# Substitutions in a minibinder against a Paenibacillus DUF7660 protein

The target was a DUF7660 family protein from an unclassified Paenibacillus, possibly a single domain of it, and the starting design was a helical minibinder of 93 residues. All structures and outcomes here were computed, and none was measured.

Target sequence: MGKPNDLIDHIKTKEDFIQFVSLLRDNLAHKPEEWENRALADYFDAIESWMQDMDGFYQNQNKETPADASWQLFASILMAAKYYE

Starting design: SSEEERLIRKVIEKARELGEEGDYYGAVKVTASAFYEPLPPFGRKNRDKLKELKEKAQEARKELKETGDEEKFREKSKEIMEEYLEIYEEALQ

The predicted pose of the binder on its target:
Amino acid sequence: MGKPNDLIDHIKTKEDFIQFVSLLRDNLAHKPEEWENRALADYFDAIESWMQDMDGFYQNQNKETPADASWQLFASILMAAKYYE
Amino acid sequence: SSEEERLIRKVIEKARELGEEGDYYGAVKVTASAFYEPLPPFGRKNRDKLKELKEKAQEARKELKETGDEEKFREKSKEIMEEYLEIYEEALQ
Repeated sequence: MGKPNDLIDHIKTKEDFIQFVSLLRDNLAHKPEEWENRALADYFDAIESWMQDMDGFYQNQNKETPADASWQLFASILMAAKYYE
Repeated sequence: SSEEERLIRKVIEKARELGEEGDYYGAVKVTASAFYEPLPPFGRKNRDKLKELKEKAQEARKELKETGDEEKFREKSKEIMEEYLEIYEEALQ
């Protein structure tokens, strides 16, 4: 699947992350109807709420939440905030 | 879709396991966070209710921080967990 979620698995570097952010920005511009959190305040609220709840996401996959920050983790948070309400 | 149904069943199973262990807020986290990428169409269909539940969970956390009342938090968490599970179970109908 060519979804942004598939791209997250391949993010290793800062440049990969920059490219991801560009794709996310373009996705908002071209397919805003896919976004539950389109206002900036709603997006920041979603980031906060997701970070509070994201252990559940990893638990569903029988994984531990990453202990360290990484470009991949940052991308996953930004992608989740598109949908998380 | 059958893949969507499988994911929904997996979430229900995990949340019920946590609920049976008394970890109600853990079950809330599992159900709330499941509306990440493989379930966006399901999340869009239920968005008003899911937003209401997220707000209830945020309010419960705020009350716990302000009052220290862990038993009330546990009771609220169970209520929220049950509402999330109801949404998921209806999605399988």

In the starting model, the binder's helix 1 reached the target's Gln59, Asn60 and Asn62 through Lys10 and Lys14. On helix 2, Lys29 formed a salt bridge with target Asp55, Val30 rested against target Gly56 and Gln59, and Ser33 touched target Trp50 and Phe57. The following loop set Tyr36 against the target's Trp50, Phe57 and Ala80. Helix 3 presented Arg47, Lys51, Lys54, Gln58 and Arg61 to a largely acidic and polar surface that included target Glu36, Ser49, Asp53 and Glu85.

Each variant was built on and compared with the template, meaning the best design up to that point. All substitutions were in the binder.

## 1. K14Y + A34Y + K54Y

This combination was computed to be unfavorable. In the template, Lys14 on helix 1 hydrogen-bonded to target Asn62, Ala34 in the loop grazed target Asn60, and Lys54 on helix 3 lay against target Ser49, Tyr84 and Glu85. The variant could not be placed reliably on the target, so its new contacts were unknown. Added bulk and lost positive charge were both plausible causes, but no single substitution could be blamed.

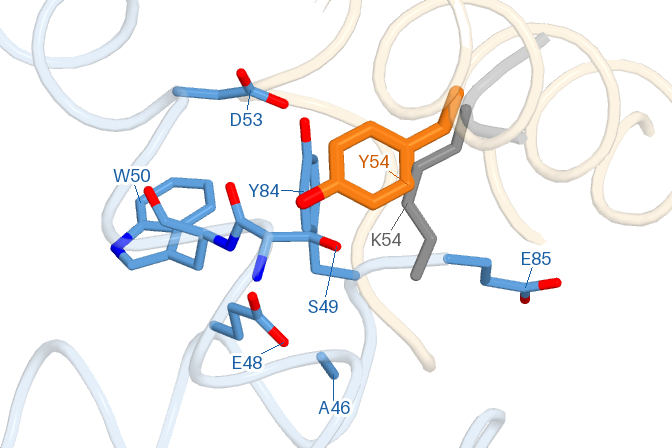
K54Y, with the variant laid onto the template's pose, showing the old side chain in gray, the new one in orange and target residues including Ser49, Tyr84 and Glu85 in blue. Here and below, any dashes link polar atoms that lie close in one sampled model; only those that persist from model to model count as bonds in the text.

## 2. K54R

K54R was predicted to be neutral, and the template was retained. Arginine kept the lysine's contacts with target Ser49, Tyr84 and Glu85 but lost its hydrogen bond to the Glu85 backbone. Elsewhere, binder Lys14 gained a hydrogen bond to the backbone of target Gln59. Either long, positive side chain apparently suited this acidic neighborhood.

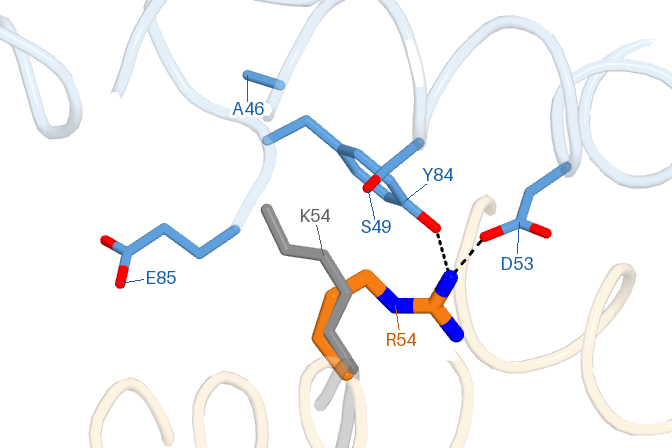
K54R among target Ala46, Ser49, Asp53, Tyr84 and Glu85.

## 3. K51H

With K51H, predicted binding was essentially unchanged, and the substitution was not kept. Lys51 on helix 3 had leaned against target Glu85, which the shorter, mostly uncharged histidine scarcely reached. Binder Lys54 meanwhile gained a salt bridge with target Asp45. The contact from position 51 was either of little value or offset by that new pairing.

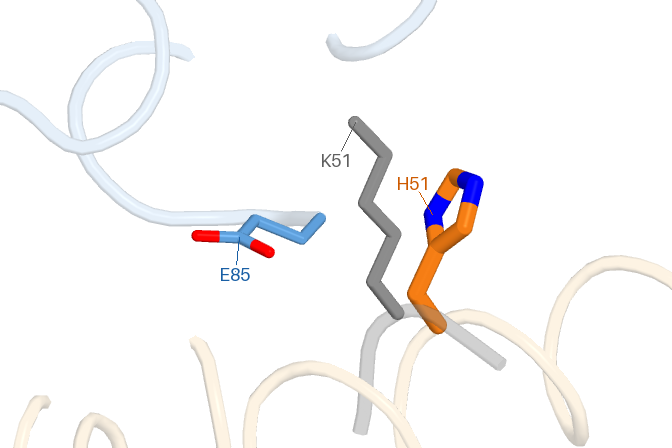
K51H beside target Glu85.

## 4. F35Q

F35Q was computed to be favorable and was carried forward. Phe35, in the loop after helix 2, had made no lasting contact with the target, whereas glutamine settled against target Tyr84. Its neighbors also engaged further: binder Ser33 with target Gly56, Tyr36 with target Tyr83, and Glu37 with target Phe57. A slimmer, flexible, polar side chain may have let the whole loop sit closer to the target's aromatic residues.

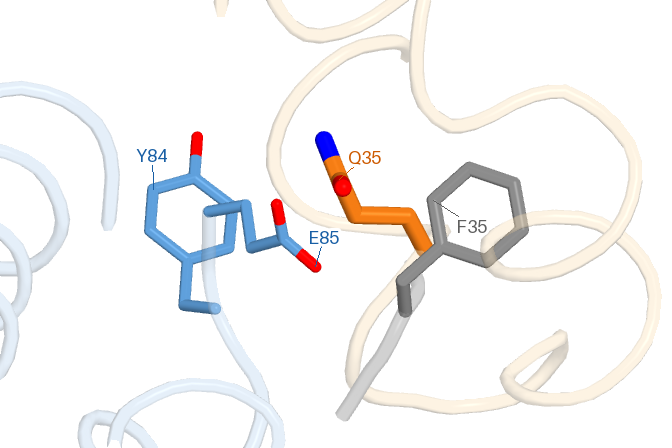
F35Q near target Tyr84 and Glu85.

## 5. L50F

Predicted binding was much stronger with L50F, which joined F35Q in the template. Neither leucine nor phenylalanine at this helix 3 position touched the target consistently, so the contacts did not explain the gain. The larger ring may have filled space within the binder and steadied the helix that carried Arg47 and Lys54, though this remained conjecture.

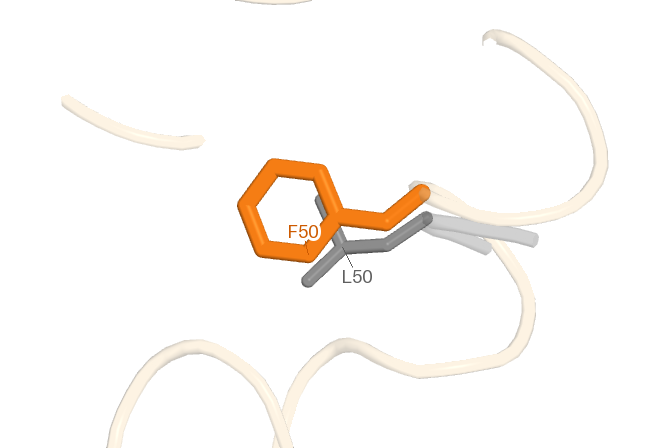
L50F, with no target residue close enough to be drawn.

## 6. R16K + R47K + F50L

Together these substitutions were predicted to be strongly deleterious. Position 16 on helix 1 and position 50 stayed out of regular contact with the target. Arg47 had formed salt bridges with target Glu36 and Glu85, while lysine, with its less widely spread charge, kept only the one to Glu36. Binder Glu37 also lost its hydrogen bond to target Asn5. Because F50L reversed the large gain of variant 5, it might have accounted for much of the decline, and the separate effects of R16K and R47K were unresolved.

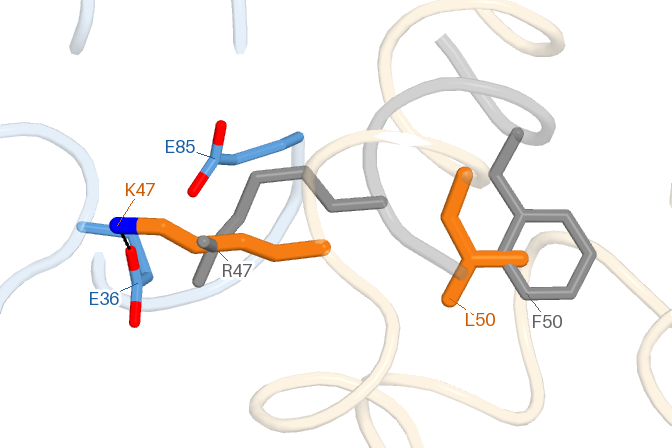
R47K and F50L, with target Glu36 and Glu85.

## 7. P38E

P38E was computed to be highly unfavorable. Pro38, near the start of helix 3, had no persistent target contact, and glutamate added a hydrogen bond to target Gln61. However, binder Tyr36 came away from target Trp50 and Ala80, and Glu37 lost its bond to target Asn5. Proline restricts the backbone and may have held the adjoining loop in shape, a role for which the new hydrogen bond seemed a poor exchange.

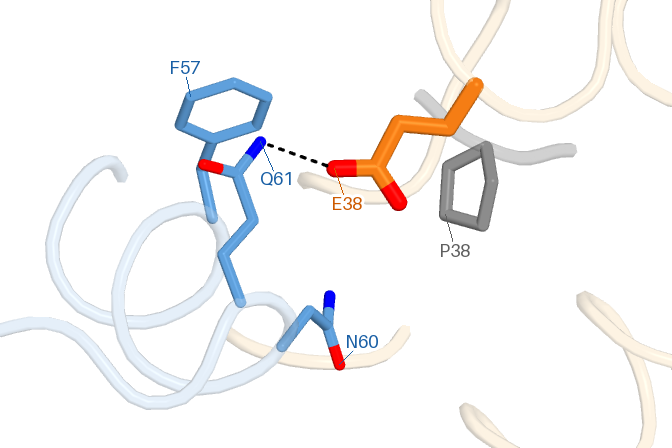
P38E near target Phe57, Asn60 and Gln61.

## 8. L18R

L18R gave weaker predicted binding. Leucine on helix 1 had rested against target Gln59, and arginine hydrogen-bonded to it instead. Binder Val30 shifted its contact from target Gly56 to Gln59. A hydrogen bond to an exposed amide competes with water, so it may have been worth less than the nonpolar contact it replaced.

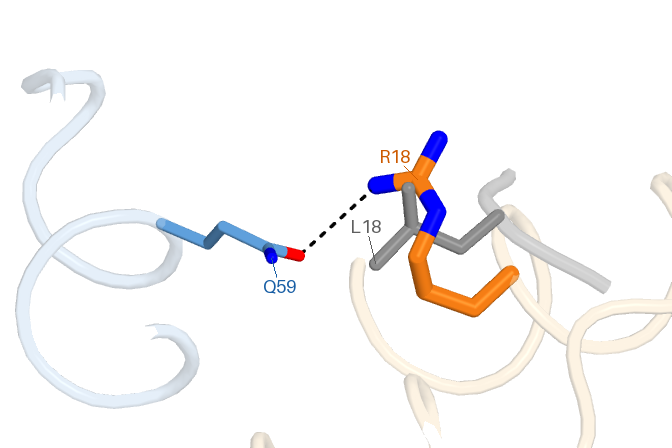
L18R beside target Gln59.

## 9. A34I + Y36Q + E37R

This set was predicted to be severely deleterious. In the template, Ala34 sat just within reach of target Asn60, and Tyr36 nestled among target Trp50, Phe57, Met79, Ala80 and Tyr83. Glu37 touched target Phe57 and hydrogen-bonded to target Asn5. The variant yielded no dependable binding arrangement. Removing the ring from that hydrophobic patch was a plausible cause, but its effect could not be separated from the added bulk at 34 or the charge reversal at 37.

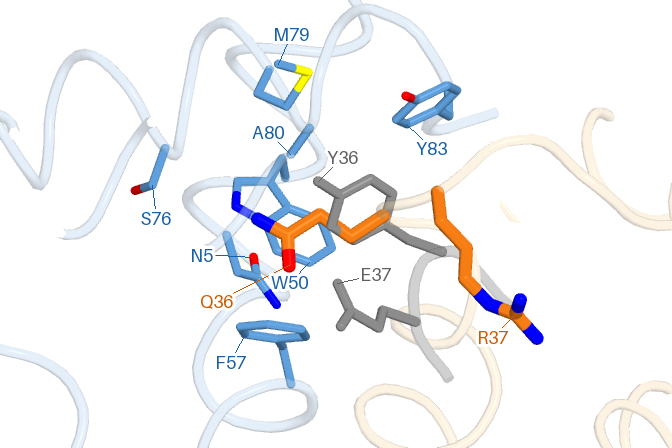
Y36Q and E37R, with target residues including Asn5, Trp50, Phe57 and Tyr83.

## 10. Y36F

Predicted binding was far weaker with Y36F. Phenylalanine kept all of the tyrosine's hydrophobic partners and also reached target Pro4. Elsewhere, hydrogen bonds disappeared between binder Glu37 and target Asn5, and between binder Lys54 and the backbone of target Glu85. The tyrosine hydroxyl had no evident hydrogen-bond partner in this template, so the local contacts left the size of the loss unexplained. An aromatic ring alone was apparently insufficient.

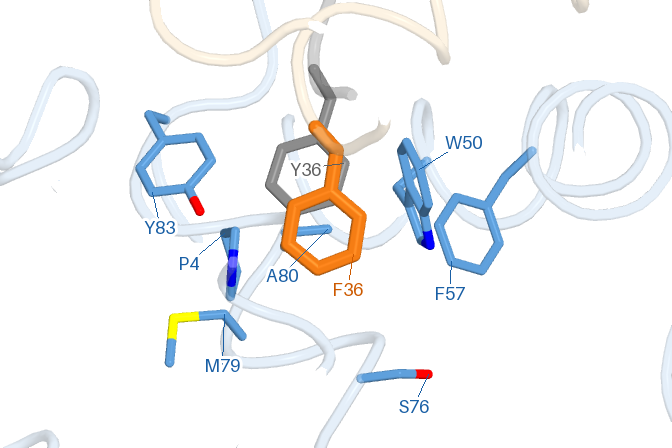
Y36F among target residues including Pro4, Trp50, Phe57, Met79 and Tyr83.

## 11. K14Y

On its own, K14Y was computed to be strongly unfavorable. Tyrosine lay against target Gln59 and gave up the lysine's hydrogen bond to target Asn62. Binder Val30 also lost contact with target Gly56, and distant Arg61 lost its hydrogen bond to target Gln52. This amide-rich edge of the target seemed to prefer a flexible hydrogen-bond donor to a rigid ring. The same substitution may have contributed to the result of variant 1.

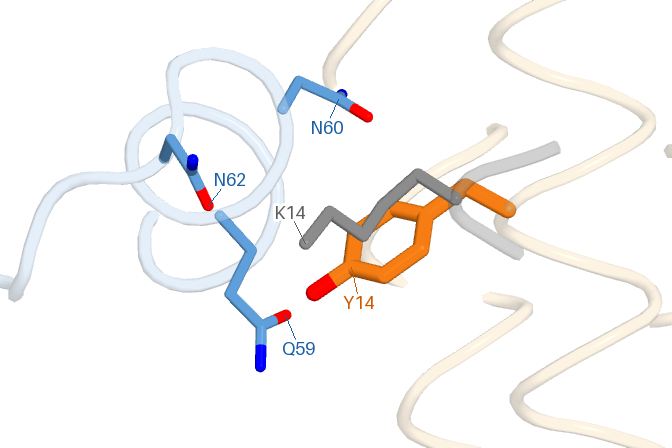
K14Y near target Gln59, Asn60 and Asn62.

## 12. E37D

E37D was predicted to be neutral and was not adopted. At the start of helix 3, the shorter aspartate still touched target Phe57 but no longer hydrogen-bonded to target Asn5. That bond therefore looked dispensable, and its disappearance was unlikely to be the main reason for the declines in variants 6, 7 and 10.

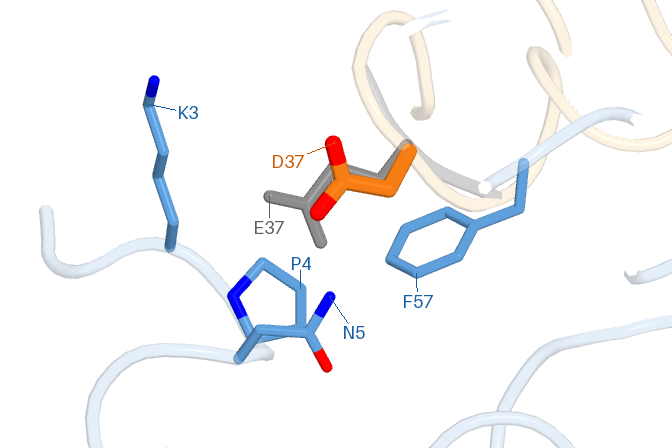
E37D with target Lys3, Pro4, Asn5 and Phe57.

## 13. K54D

K54D made predicted binding much weaker. Aspartate stayed in contact with target Glu85 and gained a hydrogen bond to target Ser49, but it lost the lysine's bond to the Glu85 backbone and placed a negative charge near target Asp53. Arginine had lost the same backbone bond without penalty in variant 2, which pointed to charge as the likelier cause.

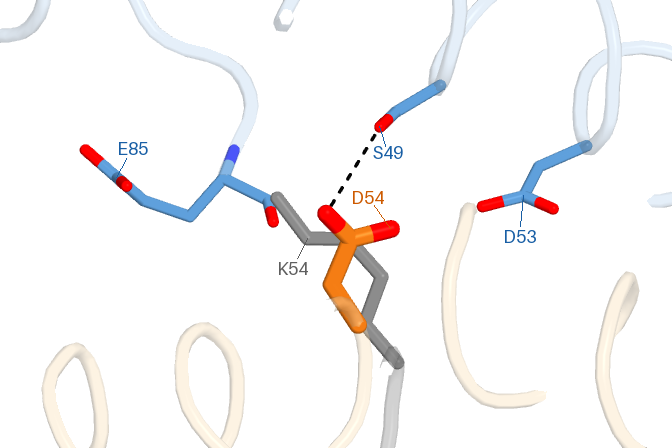
K54D among target Ser49, Asp53 and Glu85.

## 14. V30Y + R47N + K54N

The combination was computed to be very unfavorable. Val30 on helix 2 had fitted against target Gly56, with its backbone hydrogen-bonded to target Asn60, while Arg47 and Lys54 both engaged target Glu85. No trustworthy placement emerged for the variant. Tyrosine may have been too large for the close approach to glycine, and the asparagines removed both reach and positive charge, but these effects could not be told apart.

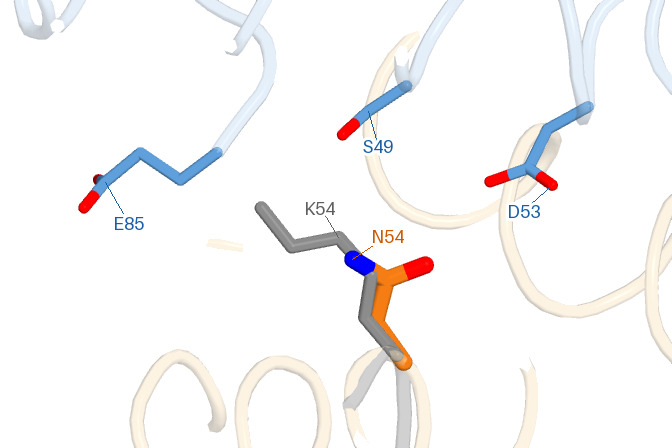
K54N, with the variant laid onto the template's pose, near target Ser49, Asp53 and Glu85.

## 15. A32K

A32K was predicted to be strongly deleterious. Ala32 on helix 2 had only brushed target Asp53 and Tyr84, whereas lysine formed a salt bridge with the former and a hydrogen bond with the latter. Binder Ser33 lost contact with target Gly56, however, and Glu37 lost its bond to target Asn5. The long side chain may have crowded a closely fitting region, or paid more for shedding water than its new interactions returned.

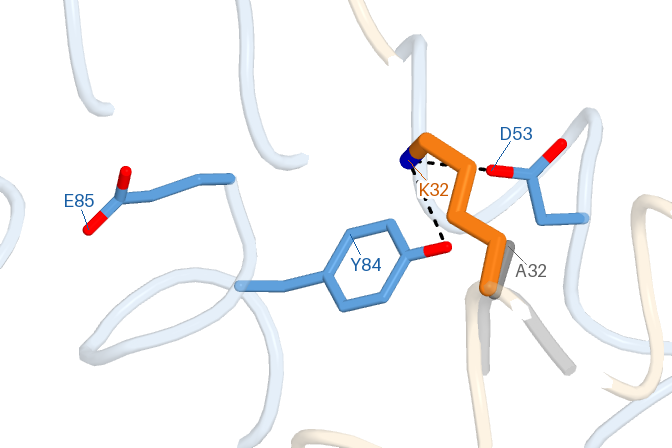
A32K with target Asp53, Tyr84 and Glu85.

## 16. P40R + G43K + Q58K

These helix 3 substitutions were together predicted to be beneficial, and all entered the template. Pro40 and Gly43 had made no sustained target contact. Arg40 now lay against target Tyr83, while Lys43 remained unengaged. Gln58 had been at the fringe of target Ser49, and Lys58 formed a salt bridge with target Asp45.

The loop also rearranged. Binder Gln35 gained contact with target Trp50 and a hydrogen bond to the backbone of target Ala80, while Tyr36 left target Trp50, Ala80 and Tyr83. Extra positive charge facing an acidic surface could have helped, as could replacing proline and glycine with better helix formers. No substitution could be credited individually.

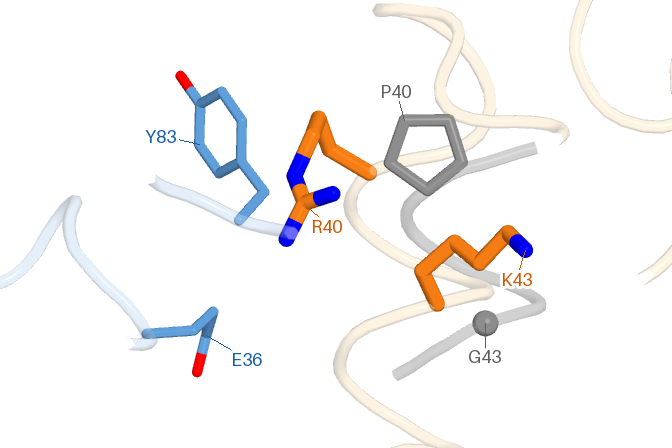
P40R and G43K, with target Glu36 and Tyr83.

## 17. E37I + R44N + K54A

Predicted binding fell sharply with this set. Position 37 made only glancing contacts as either glutamate or isoleucine. Asn44 on helix 3 could not keep the salt bridge from Arg44 to target Glu36. Ala54 gave up the lysine's salt bridge with target Asp45 and its contacts with target Ser49 and Tyr84. The binder shifted on the target, and although Lys43 now paired with target Glu36, Gln35 lost contact with target Trp50. The result was consistent with a need for positive charge along helix 3, without isolating any one position.

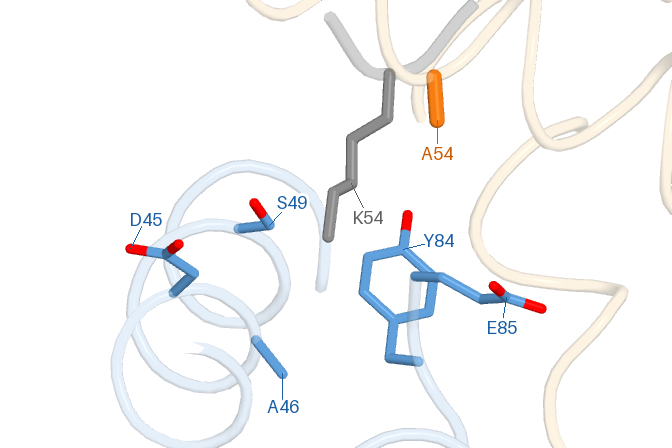
K54A with target Asp45, Ala46, Ser49, Tyr84 and Glu85.

## 18. S33D

S33D was computed to be highly unfavorable. Ser33 on helix 2 had been tucked against target Trp50, Asp53 and Phe57. Aspartate kept the hydrogen bond to the Phe57 backbone but lost contact with Trp50 and Asp53. Binder Gln35 also lost its hold on target Ala80 and Tyr83, and new contacts, such as a hydrogen bond from binder Tyr25 to target Asp53, did not compensate. A carboxylate was probably ill suited to a snug site bordered by aromatic rings and another acid.

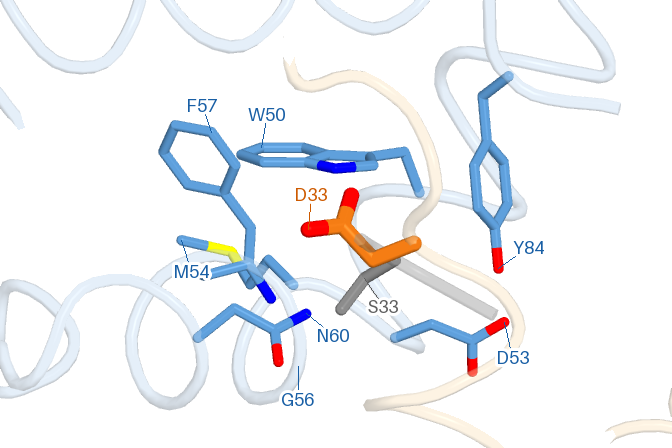
S33D among target residues including Trp50, Asp53, Gly56 and Phe57.

## The best design

Variant 16 was the best overall, carrying F35Q + P40R + G43K + L50F + Q58K relative to the start. Its predicted binding was far stronger than that of the starting design, and its interface was modelled with confidence.

Final sequence: SSEEERLIRKVIEKARELGEEGDYYGAVKVTASAQYEPLRPFKRKNRDKFKELKEKAKEARKELKETGDEEKFREKSKEIMEEYLEIYEEALQ

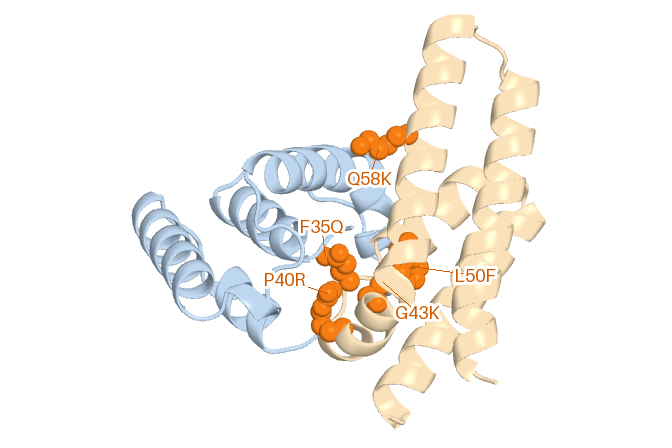
The whole final complex, with the target in pale blue, the binder in pale orange and the side chains that differ from the start as orange spheres.

## What the target wants from a binder

The predictions favored a close fit of helix 2 and the following loop against the target's Trp50, Phe57, Tyr83 and Tyr84. This meant small, uncharged residues at binder positions 32 and 33, glutamine at 35 and tyrosine at 36. In the best design, Gln35 hydrogen-bonded to the backbones of target Ala80 and Tyr84, and Tyr36 to target Asn60 and the Phe57 backbone. At the target's amide-rich edge around Gln59 and Asn62, the models preferred binder Lys14 and Leu18, with Val30 lying close by on target Gly56.

Along helix 3, the predictions favored long, positive side chains. Binder Arg44 and Arg47 paired with target Glu36, Lys54 and Lys58 with target Asp45, and Arg61 with target Asp53. Position 54 had the most direct support, accepting arginine but not aspartate. Binder Pro38 and Phe50 were also preferred despite making no regular target contact, perhaps because they supported the binder's shape, while positions 37 and 51 tolerated aspartate and histidine respectively.

The predictions argued against acids at binder positions 33, 38 and 54, lysine at 32, arginine at 18, tyrosine at 14 and phenylalanine at 36. A new hydrogen bond or salt bridge was no assurance of stronger predicted binding, especially when the close contacts of helix 2 and the loop were disturbed along with it.